Side-chain swaps in a minibinder against an EthD domain-containing protein

A phenylalanine on one strand of the target, an EthD domain-containing protein, lay beneath a cluster of binder side chains, flanked by other hydrophobic residues and a nearby loop. The binder was an 86-residue miniprotein that met this surface mainly through its strands. All structures and binding outcomes described here were computed, and none was measured.

Target sequence: MPLKLWISREEEAEIPNFKNHEEARKYFKERYGDAFQLSEPFKVDGEQVYSYMYIVDKEKFNEMQKYMEKHNTRLINAGDPETQGFMESYQSILIFEDGRLSITH

Starting binder sequence: GLDAADYDGEVTILLDASGVDEIRGAVIVFPDEKLVRRAFAVSIDDDEVTFYFSSTEPLTVSRAELERALAASADEERATVTVRPR

Co-folded model of the target and the binder:
């Protein structure tokens, strides 16, 4: 199956400003559908950050999920050859409560 | 939009770890607060710890600085450290 492309820096520059997390979430969900999935949220200086994954390689992403469940981990050993391709399978999209974005390129 | 590919400065690392050889998670905060990254993978050697993210350049920091922050932390399972990446 053809791989999807990550959101480029040029594409990010065209994303509208959002009033809050829910508005941003709806924007990405409308555009990317099932490829846009929530991961475990976390806090930075008391502010809730919603961590999303934009899945670009579904097969490799599924392999990664099984690996993480098997090993009960969210942070893997980079030298493990079993994990080849996992890093490229998704793009991280962080959404803050006020609608700010941090997109990993 | 912001271009964060080649950040030049100190970063803050929020570690979920009981020791430098037992890092379970890391969130990297860049000082402009608009850029936060959760590490996907880690590589640890005698002198350096390298955090990897999906598809971008990894971040390499001093192992000794992380060890000192973890040893000084009041929380056995977490530390916050500010470092200049290598």
């Amino acid at each position: 199956m053809p791989l999807k492309l990550w959101i480029s820096r040029e594409e990010e520059a065209e994303i509208p400003n959002f009033k809050n997390h829910e508005e941003a979430r709806k924007y990405f969900k409308e555009r990317y559908g099932d490829a846009f999935q929530l991961s475990e949220p976390f806090k930075v200086d008391g502010e809730q950050v919603y961590s999303y994954m934009y899945i670009v390689d579904k097969e490799k992403f599924n392999e990664m999920q099984k690996y993480m469940e098997k090993h009960n981990t969210r942070l893997i050993n980079a030298g493990d050859p079993e994990t080849q391709g996992f890093m490229e399978s998704y793009q991280s999209i962080l959404i803050f409560e006020d609608g700010r974005l941090s997109i990993t390129h | 939009g912001l271009d964060a590919a080649d950040y030049d400065g100190e970063v803050t690392i929020l570690l979920d770890a009981s020791g430098v050889d037992e890092i379970r998670g890391a969130v990297i905060v860049f000082p402009d607060e608009k850029l936060v990254r959760r590490a996907f993978a880690v590589s640890i050697d005698d002198d350096e710890v390298t955090f990897y993210f999906s598809s971008t350049e990894p971040l390499t920091v001093s192992r000794a600085e992380l060890e000192r922050a973890l040893a000084a932390s009041a929380d056995e399972e977490r530390a916050t450290v500010t470092v200049r990446p290598r």

Each design introduced one or two swaps into the parent sequence, meaning the best binder found up to that point, and was compared with it. Swapped positions always belong to the binder.

The first design carried Val27Thr, on the second strand, where valine rested against the target's Phe42. This binder was predicted to grip the target about as well as the parent sequence, which was retained. Threonine, close to valine in shape, kept the Phe42 contact, which probably explains why its hydroxyl was tolerated.

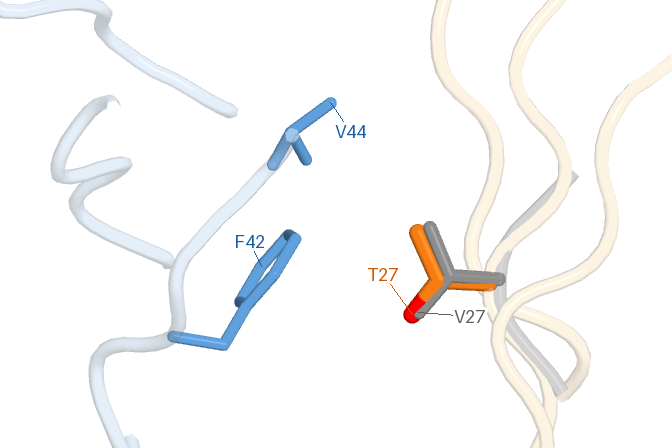
Val27Thr beside target Phe42 and Val44, with the old side chain in gray, the new one in orange and target residues in blue. The close-ups each come from a single predicted structure, whose polar contacts are dashed; only those that persist from model to model count as bonds in the text.

Ala39Leu enlarged a loop residue that only grazed the target's Leu75. Predicted binding was essentially unchanged, and the swap was set aside. Leucine did settle against Leu75, but contacts elsewhere with target Trp6, Met68 and Thr104 disappeared, perhaps offsetting the added hydrophobic surface.

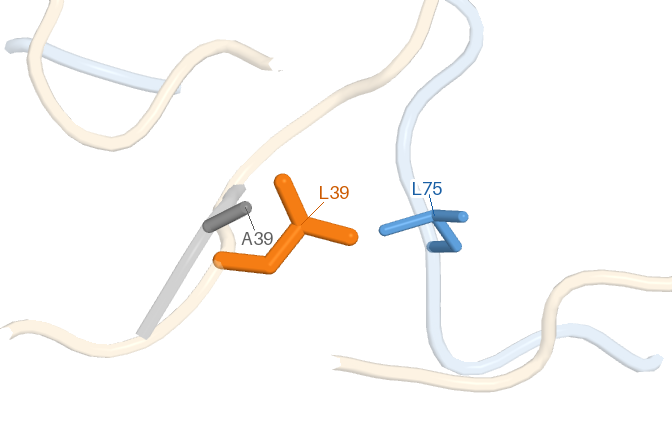
Ala39Leu shown with target Leu75.

Ser55Glu placed an acid in a loop where serine had touched the target's Trp6. The model indicated a gain in affinity, and this design became the parent sequence. Glutamate made no persistent contact of its own. However, binder Arg24 gained backbone-to-backbone hydrogen bonds with target Arg74 and Leu75, and binder Arg38 a hydrogen bond to target Ser51. The benefit may therefore have been indirect, arising from how the binder was seated.

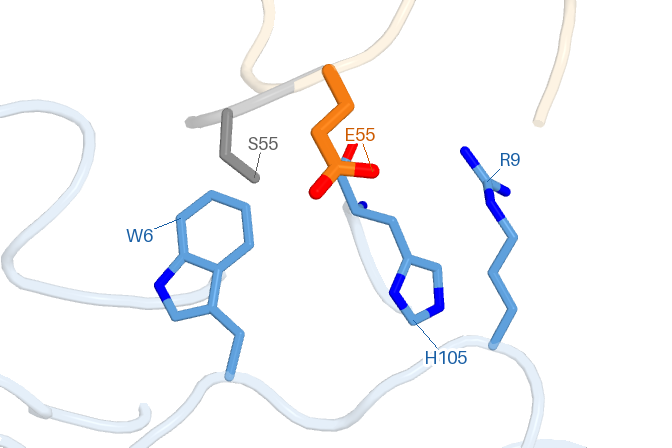
Ser55Glu with target Trp6, Arg9 and His105.

Arg37Asn/Phe40Trp altered neighbouring strands. Arg37 had been hydrogen-bonded to the target's Ser102, while Phe40 lay among target Met64, Ile76, Phe86, Met87 and Tyr90 and paired its backbone with Ile76. With these swaps, the target was predicted to be engaged far worse, and the parent sequence stood. No reliable bound arrangement emerged. Asparagine may have been too short to replace arginine, or tryptophan too bulky for the pocket, but the effects could not be separated.

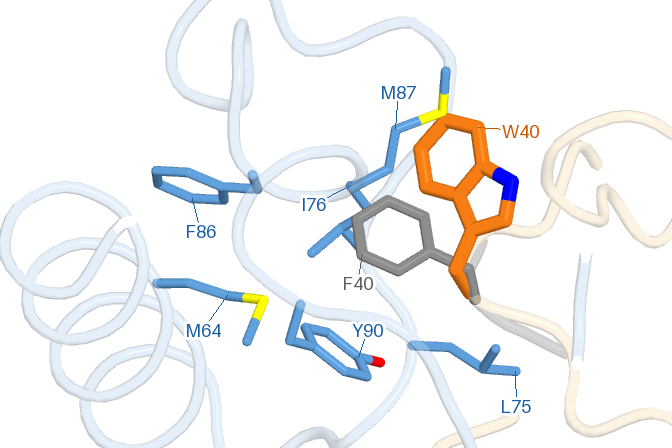
Phe40Trp among target Met64, Leu75, Ile76, Phe86, Met87 and Tyr90.

Phe40Ile/Phe51His changed the same pocket residue together with a fifth-strand phenylalanine that brushed the target's Leu75. The variant was expected to bind less strongly than the parent sequence and was discarded. Isoleucine preserved the backbone bond to Ile76 and touched Met87 and Tyr90, but no longer reached Met64 or Phe86, and histidine found no stable partner. Either swap could have been responsible.

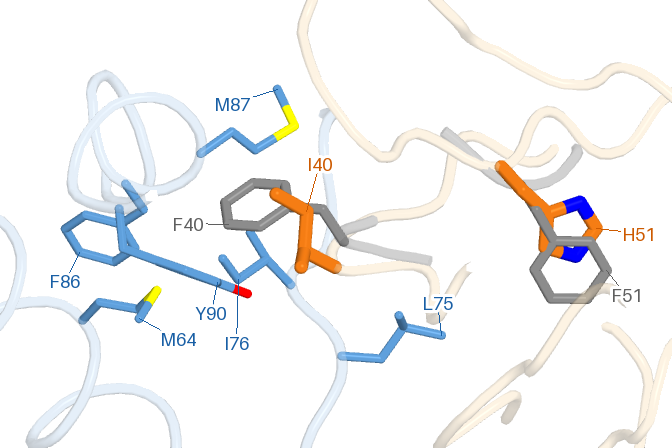
Phe40Ile/Phe51His with target Met64, Leu75, Ile76, Phe86, Met87 and Tyr90.

Ile23Leu/Phe40Ala removed the ring from that pocket altogether and changed a second-strand isoleucine that leaned on the target's Leu75. In the prediction, this binder outperformed the parent sequence, and both swaps were carried forward. Ala40 kept the backbone bond to Ile76 and the contact with Met87. The backbone of Leu23 bonded to target Thr73, and that of binder Lys34 to target Arg100. Neither swap could be credited alone, but the result suggested that filling the pocket was unnecessary, and that a shorter side chain might let the backbones settle together more comfortably.

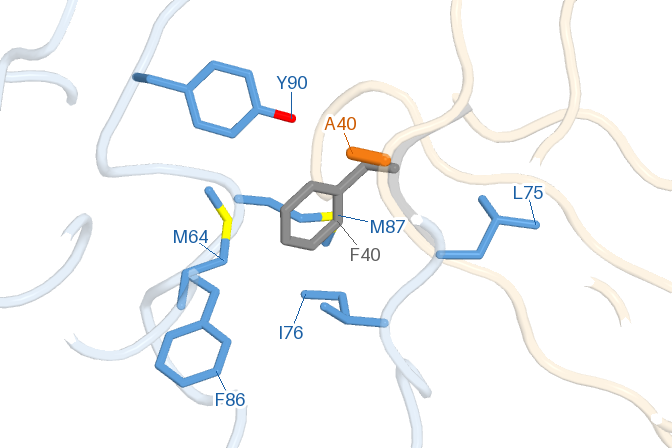
Phe40Ala among target Met64, Leu75, Ile76, Phe86, Met87 and Tyr90.

Ser54Ile replaced a fifth-strand serine that lay just within reach of the target's Trp6 and His105. Computed binding was weaker, so serine stayed. Isoleucine made hydrophobic contacts with target Trp6 and Met87, evidently without net benefit. A branched, nonpolar side chain may have fitted poorly in a place suited to a small hydroxyl.

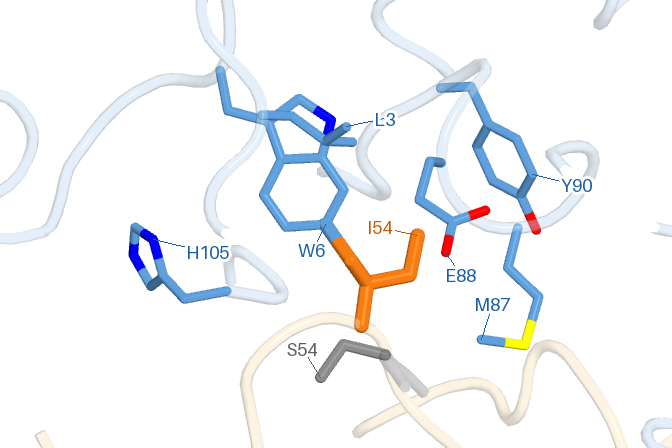
Ser54Ile with target Leu3, Trp6, Met87, Glu88, Tyr90 and His105.

Asp16Gln/Arg24Tyr removed two charges. Asp16, on the first strand, had no consistent target contact in this parent sequence, whereas Arg24 rested on the target's Thr73 and paired its backbone with Arg74 and Leu75. A loss in affinity was predicted, and the pair was dropped. Tyrosine retained the backbone bonds but lost the Thr73 contact, and glutamine only skimmed Arg74. The missing contact, or the removal of an acid near the target's arginine, could have accounted for the decline.

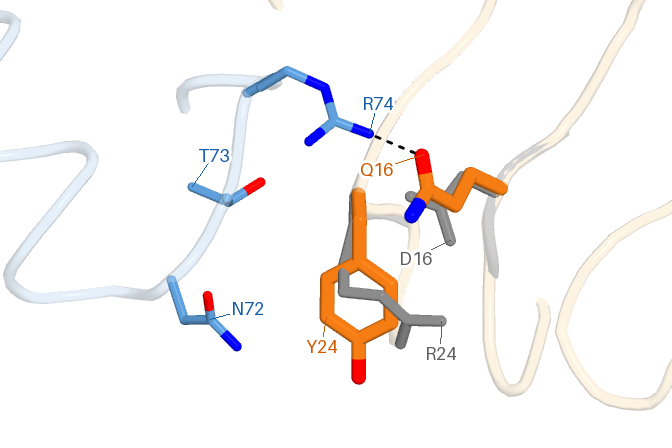
Asp16Gln/Arg24Tyr beside target Asn72, Thr73 and Arg74.

Asp3Glu/Glu55Tyr involved two loops. Asp3 was by then only marginally in touch with the target's Arg9, and Glu55 sat near the like-charged Glu88 of the target. The modelled design engaged the target about as well as the parent sequence and did not replace it. Glu3 had no lasting contact, while Tyr55 lay against Trp6 and Glu88. Relief of the charge repulsion may have been balanced by the loss of the bond from binder Leu23 to target Thr73.

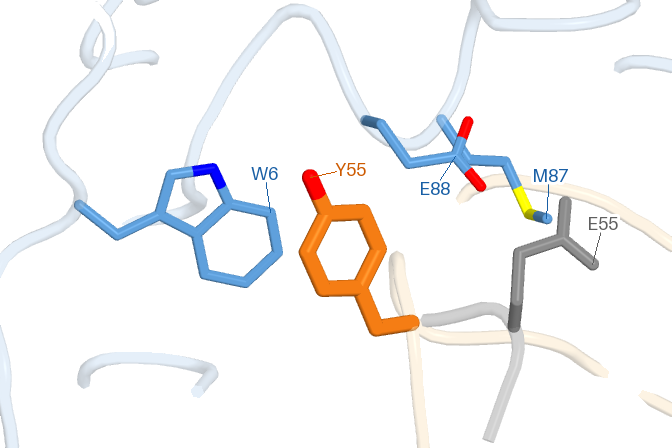
Glu55Tyr with target Trp6, Met87 and Glu88.

Arg37Gly removed a third-strand side chain that was hydrogen-bonded to the target's Ser102 and to the backbone of Ile103. The variant was predicted to bind far less strongly and was rejected. Glycine made only a glancing contact with target Leu94, the binder shifted, and its Leu23 lost the bond to Thr73. The long polar side chain probably anchored the strand, which glycine would also have made more flexible. Loss of this arginine might likewise have been enough to explain the Arg37Asn/Phe40Trp result.

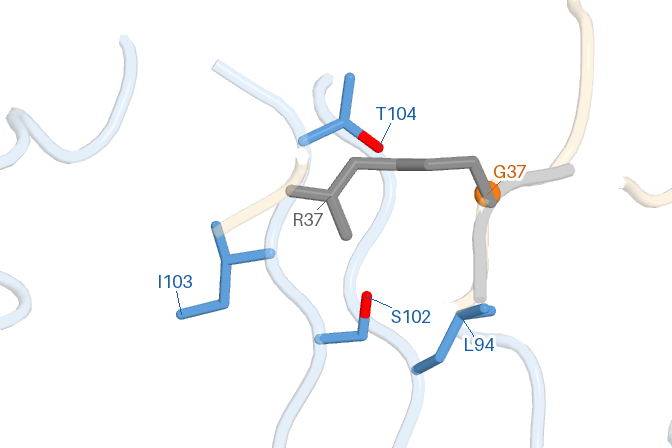
Arg37Gly with target Leu94, Ser102, Ile103 and Thr104.

Lys34Leu, on the same strand, changed a residue whose backbone bonded to the target's Arg100. In the model, this binder roughly matched the parent sequence, and lysine was kept. Leucine had only faint contact with Arg100, while binder Arg24 gained a contact with target Asn72. Neither the lysine's charge nor its backbone bond appeared decisive.

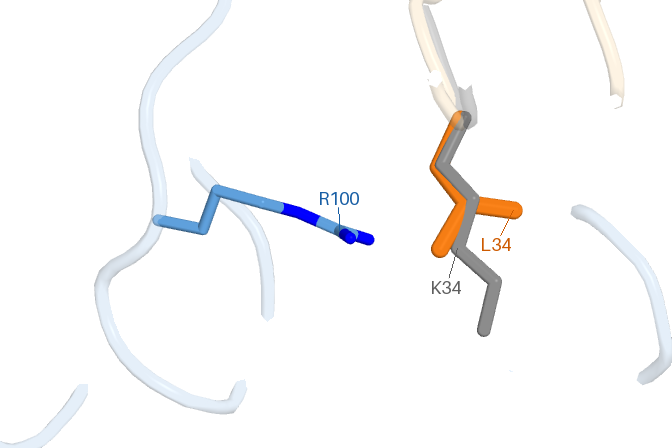
Lys34Leu next to target Arg100.

Asp3Pro returned to the loop residue on the fringe of the target's Arg9. The binder was expected to hold the target about equally well, leaving the parent sequence unchanged. Proline made no sustained contact. Its tolerance suggested that the salt bridge between Asp3 and Arg9, present in the starting design, was no longer contributing much.

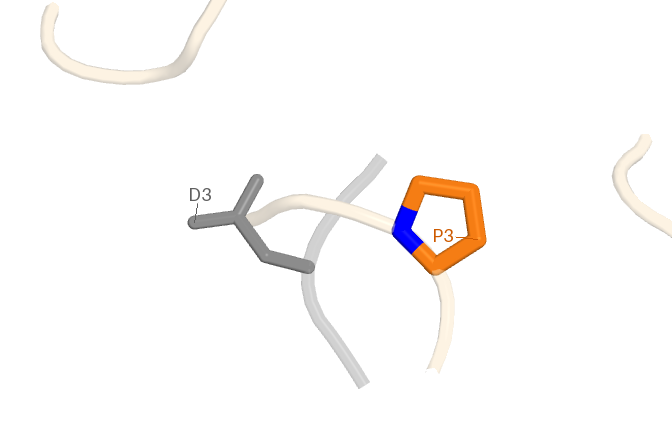
Asp3Pro, with the old binder laid onto the new pose and no target residue near enough to draw.

Val27Glu introduced a charge at the position resting on the target's Phe42. Predicted binding was stronger, and the design became the new parent sequence. Glutamate kept the Phe42 contact and added a salt bridge to target Arg74. Its methylene groups could lie on the ring while the carboxylate reached the arginine, a likely reason why it helped where the shorter, neutral threonine had not.

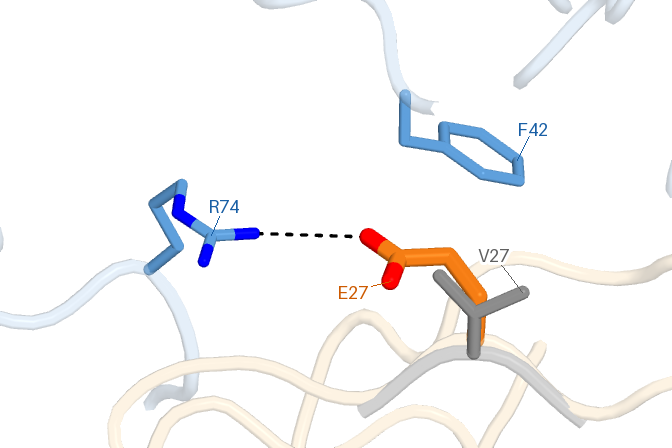
Val27Glu with target Phe42 and Arg74.

Arg38Lys/Ser54Thr combined two conservative swaps. Third-strand Arg38 lay on the target's Phe42 and hydrogen-bonded to Ser51 and the Glu40 backbone, despite the nearby positive charge of Arg74. Ser54 now touched target Trp6 and bonded to the His105 backbone. The computed loss in affinity was large, and neither swap was kept. Lysine retained the Ser51 bond and the unfavorable proximity to Arg74 but lost Glu40 and Phe42, while threonine touched Trp6 without bonding to His105. Lysine lacks arginine's flat, multiply bonding head, and threonine is branched like the isoleucine tried earlier, so both may have contributed.

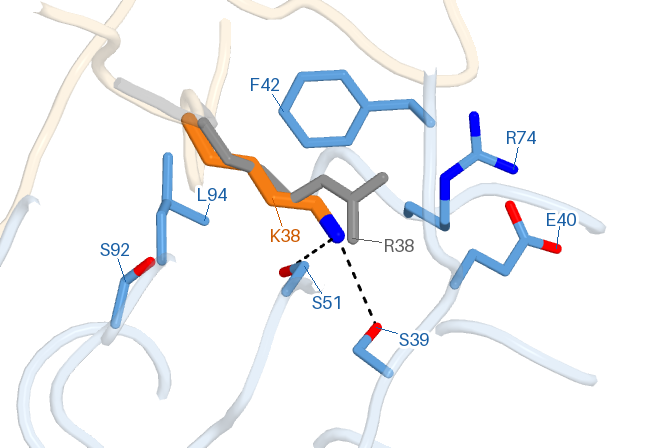
Arg38Lys with target Ser39, Glu40, Phe42, Ser51, Arg74, Ser92 and Leu94.

Asp16Tyr replaced an aspartate that, in this parent sequence, also formed a salt bridge with the target's Arg74. The target was predicted to be engaged far worse, and aspartate was retained. The complex could not be modelled with confidence, so no new contacts could be assigned. Exchanging the acid for a bulky ring plausibly broke the charge pairing and crowded the site, consistent with the decline in the design containing Asp16Gln.

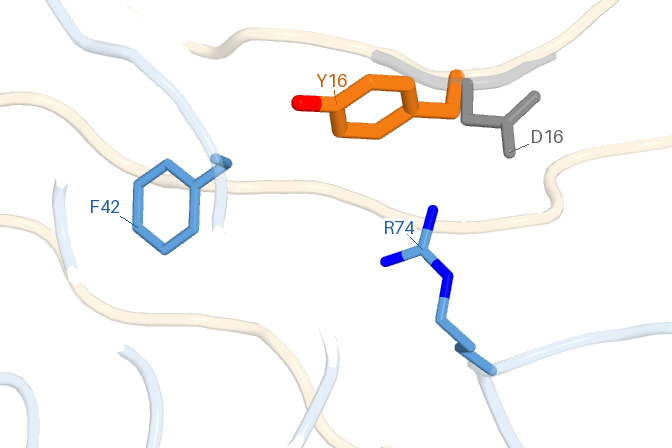
Asp16Tyr laid onto the earlier design's pose, with target Phe42 and Arg74.

Val36Ala/Ala41Leu shrank one strand residue and enlarged another. Val36 nestled among the target's Phe42, Val44, Leu94 and Phe96, with its backbone bonded to Ser102, and Ala41 faced target Ile76 and Met87. The variant was expected to bind far less strongly and was not pursued. Again, no dependable pose was obtained. Alanine may have left a cavity in the hydrophobic patch, or leucine may have pushed the paired backbones apart.

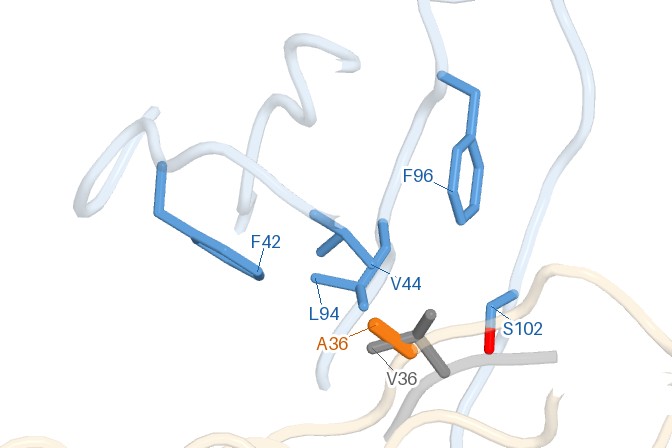
Val36Ala among target Phe42, Val44, Leu94, Phe96 and Ser102.

Gly1Leu added a side chain at the binder's N-terminus, which lightly touched the target's Arg9. This binder was predicted to underperform the parent sequence and was not adopted. Leucine found no steady partner. Some contacts appeared elsewhere, but the salt bridge from binder Glu27 to Arg74 and the hydrogen bond from binder Arg37 to Ser102 vanished. Those losses fitted the outcome, although the contacts did not reveal how a terminal swap caused them.

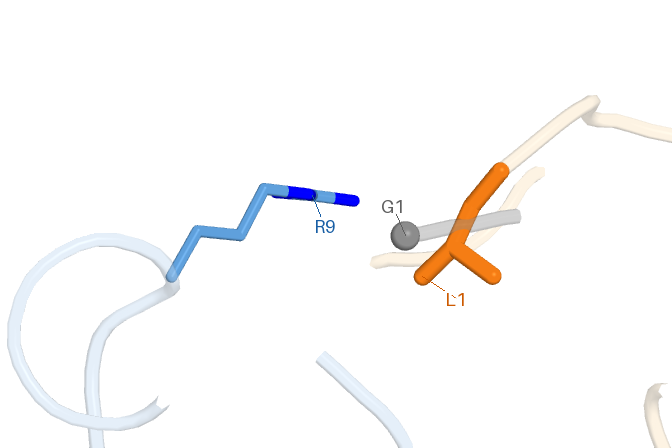
Gly1Leu near target Arg9.

The best design overall thus carried Ile23Leu/Val27Glu/Phe40Ala/Ser55Glu. Its interface was modelled with confidence, and it was predicted to bind far better than the starting binder.

Final binder sequence: GLDAADYDGEVTILLDASGVDELRGAEIVFPDEKLVRRAAAVSIDDDEVTFYFSETEPLTVSRAELERALAASADEERATVTVRPR

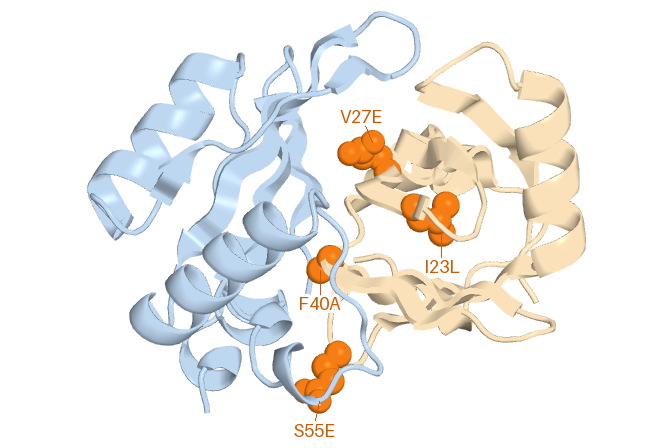
The whole final complex, with the target in pale blue, the binder in pale orange and side chains that differ from the start as orange spheres.

Taken together, the predictions favored a binder that paired its backbone with the target loop from Arg74 to Ala78, through binder positions 24, 40 and 42, and covered the patch around target Phe42 with a compact hydrophobic residue such as Val36. They favored acids at binder positions 16 and 27 to meet Arg74, with glutamate at 27 also lying on Phe42. Arginine was preferred at 37, for bonding near target Ser102, and probably at 38, for reaching Glu40, Ser51 and Phe42. Small residues appeared suitable at 40, 41 and 54, although the evidence for the first two came only from paired swaps. Positions 3, 34 and 39 tolerated the changes tried.

The predictions argued against shortening the anchoring arginines, removing the acid at 16, branching the side chain at 54 or placing leucine at the N-terminus. Extra hydrophobic bulk brought no predicted gain in these designs, and the target appeared better served by close backbone pairing and well-placed charges around a compact nonpolar center.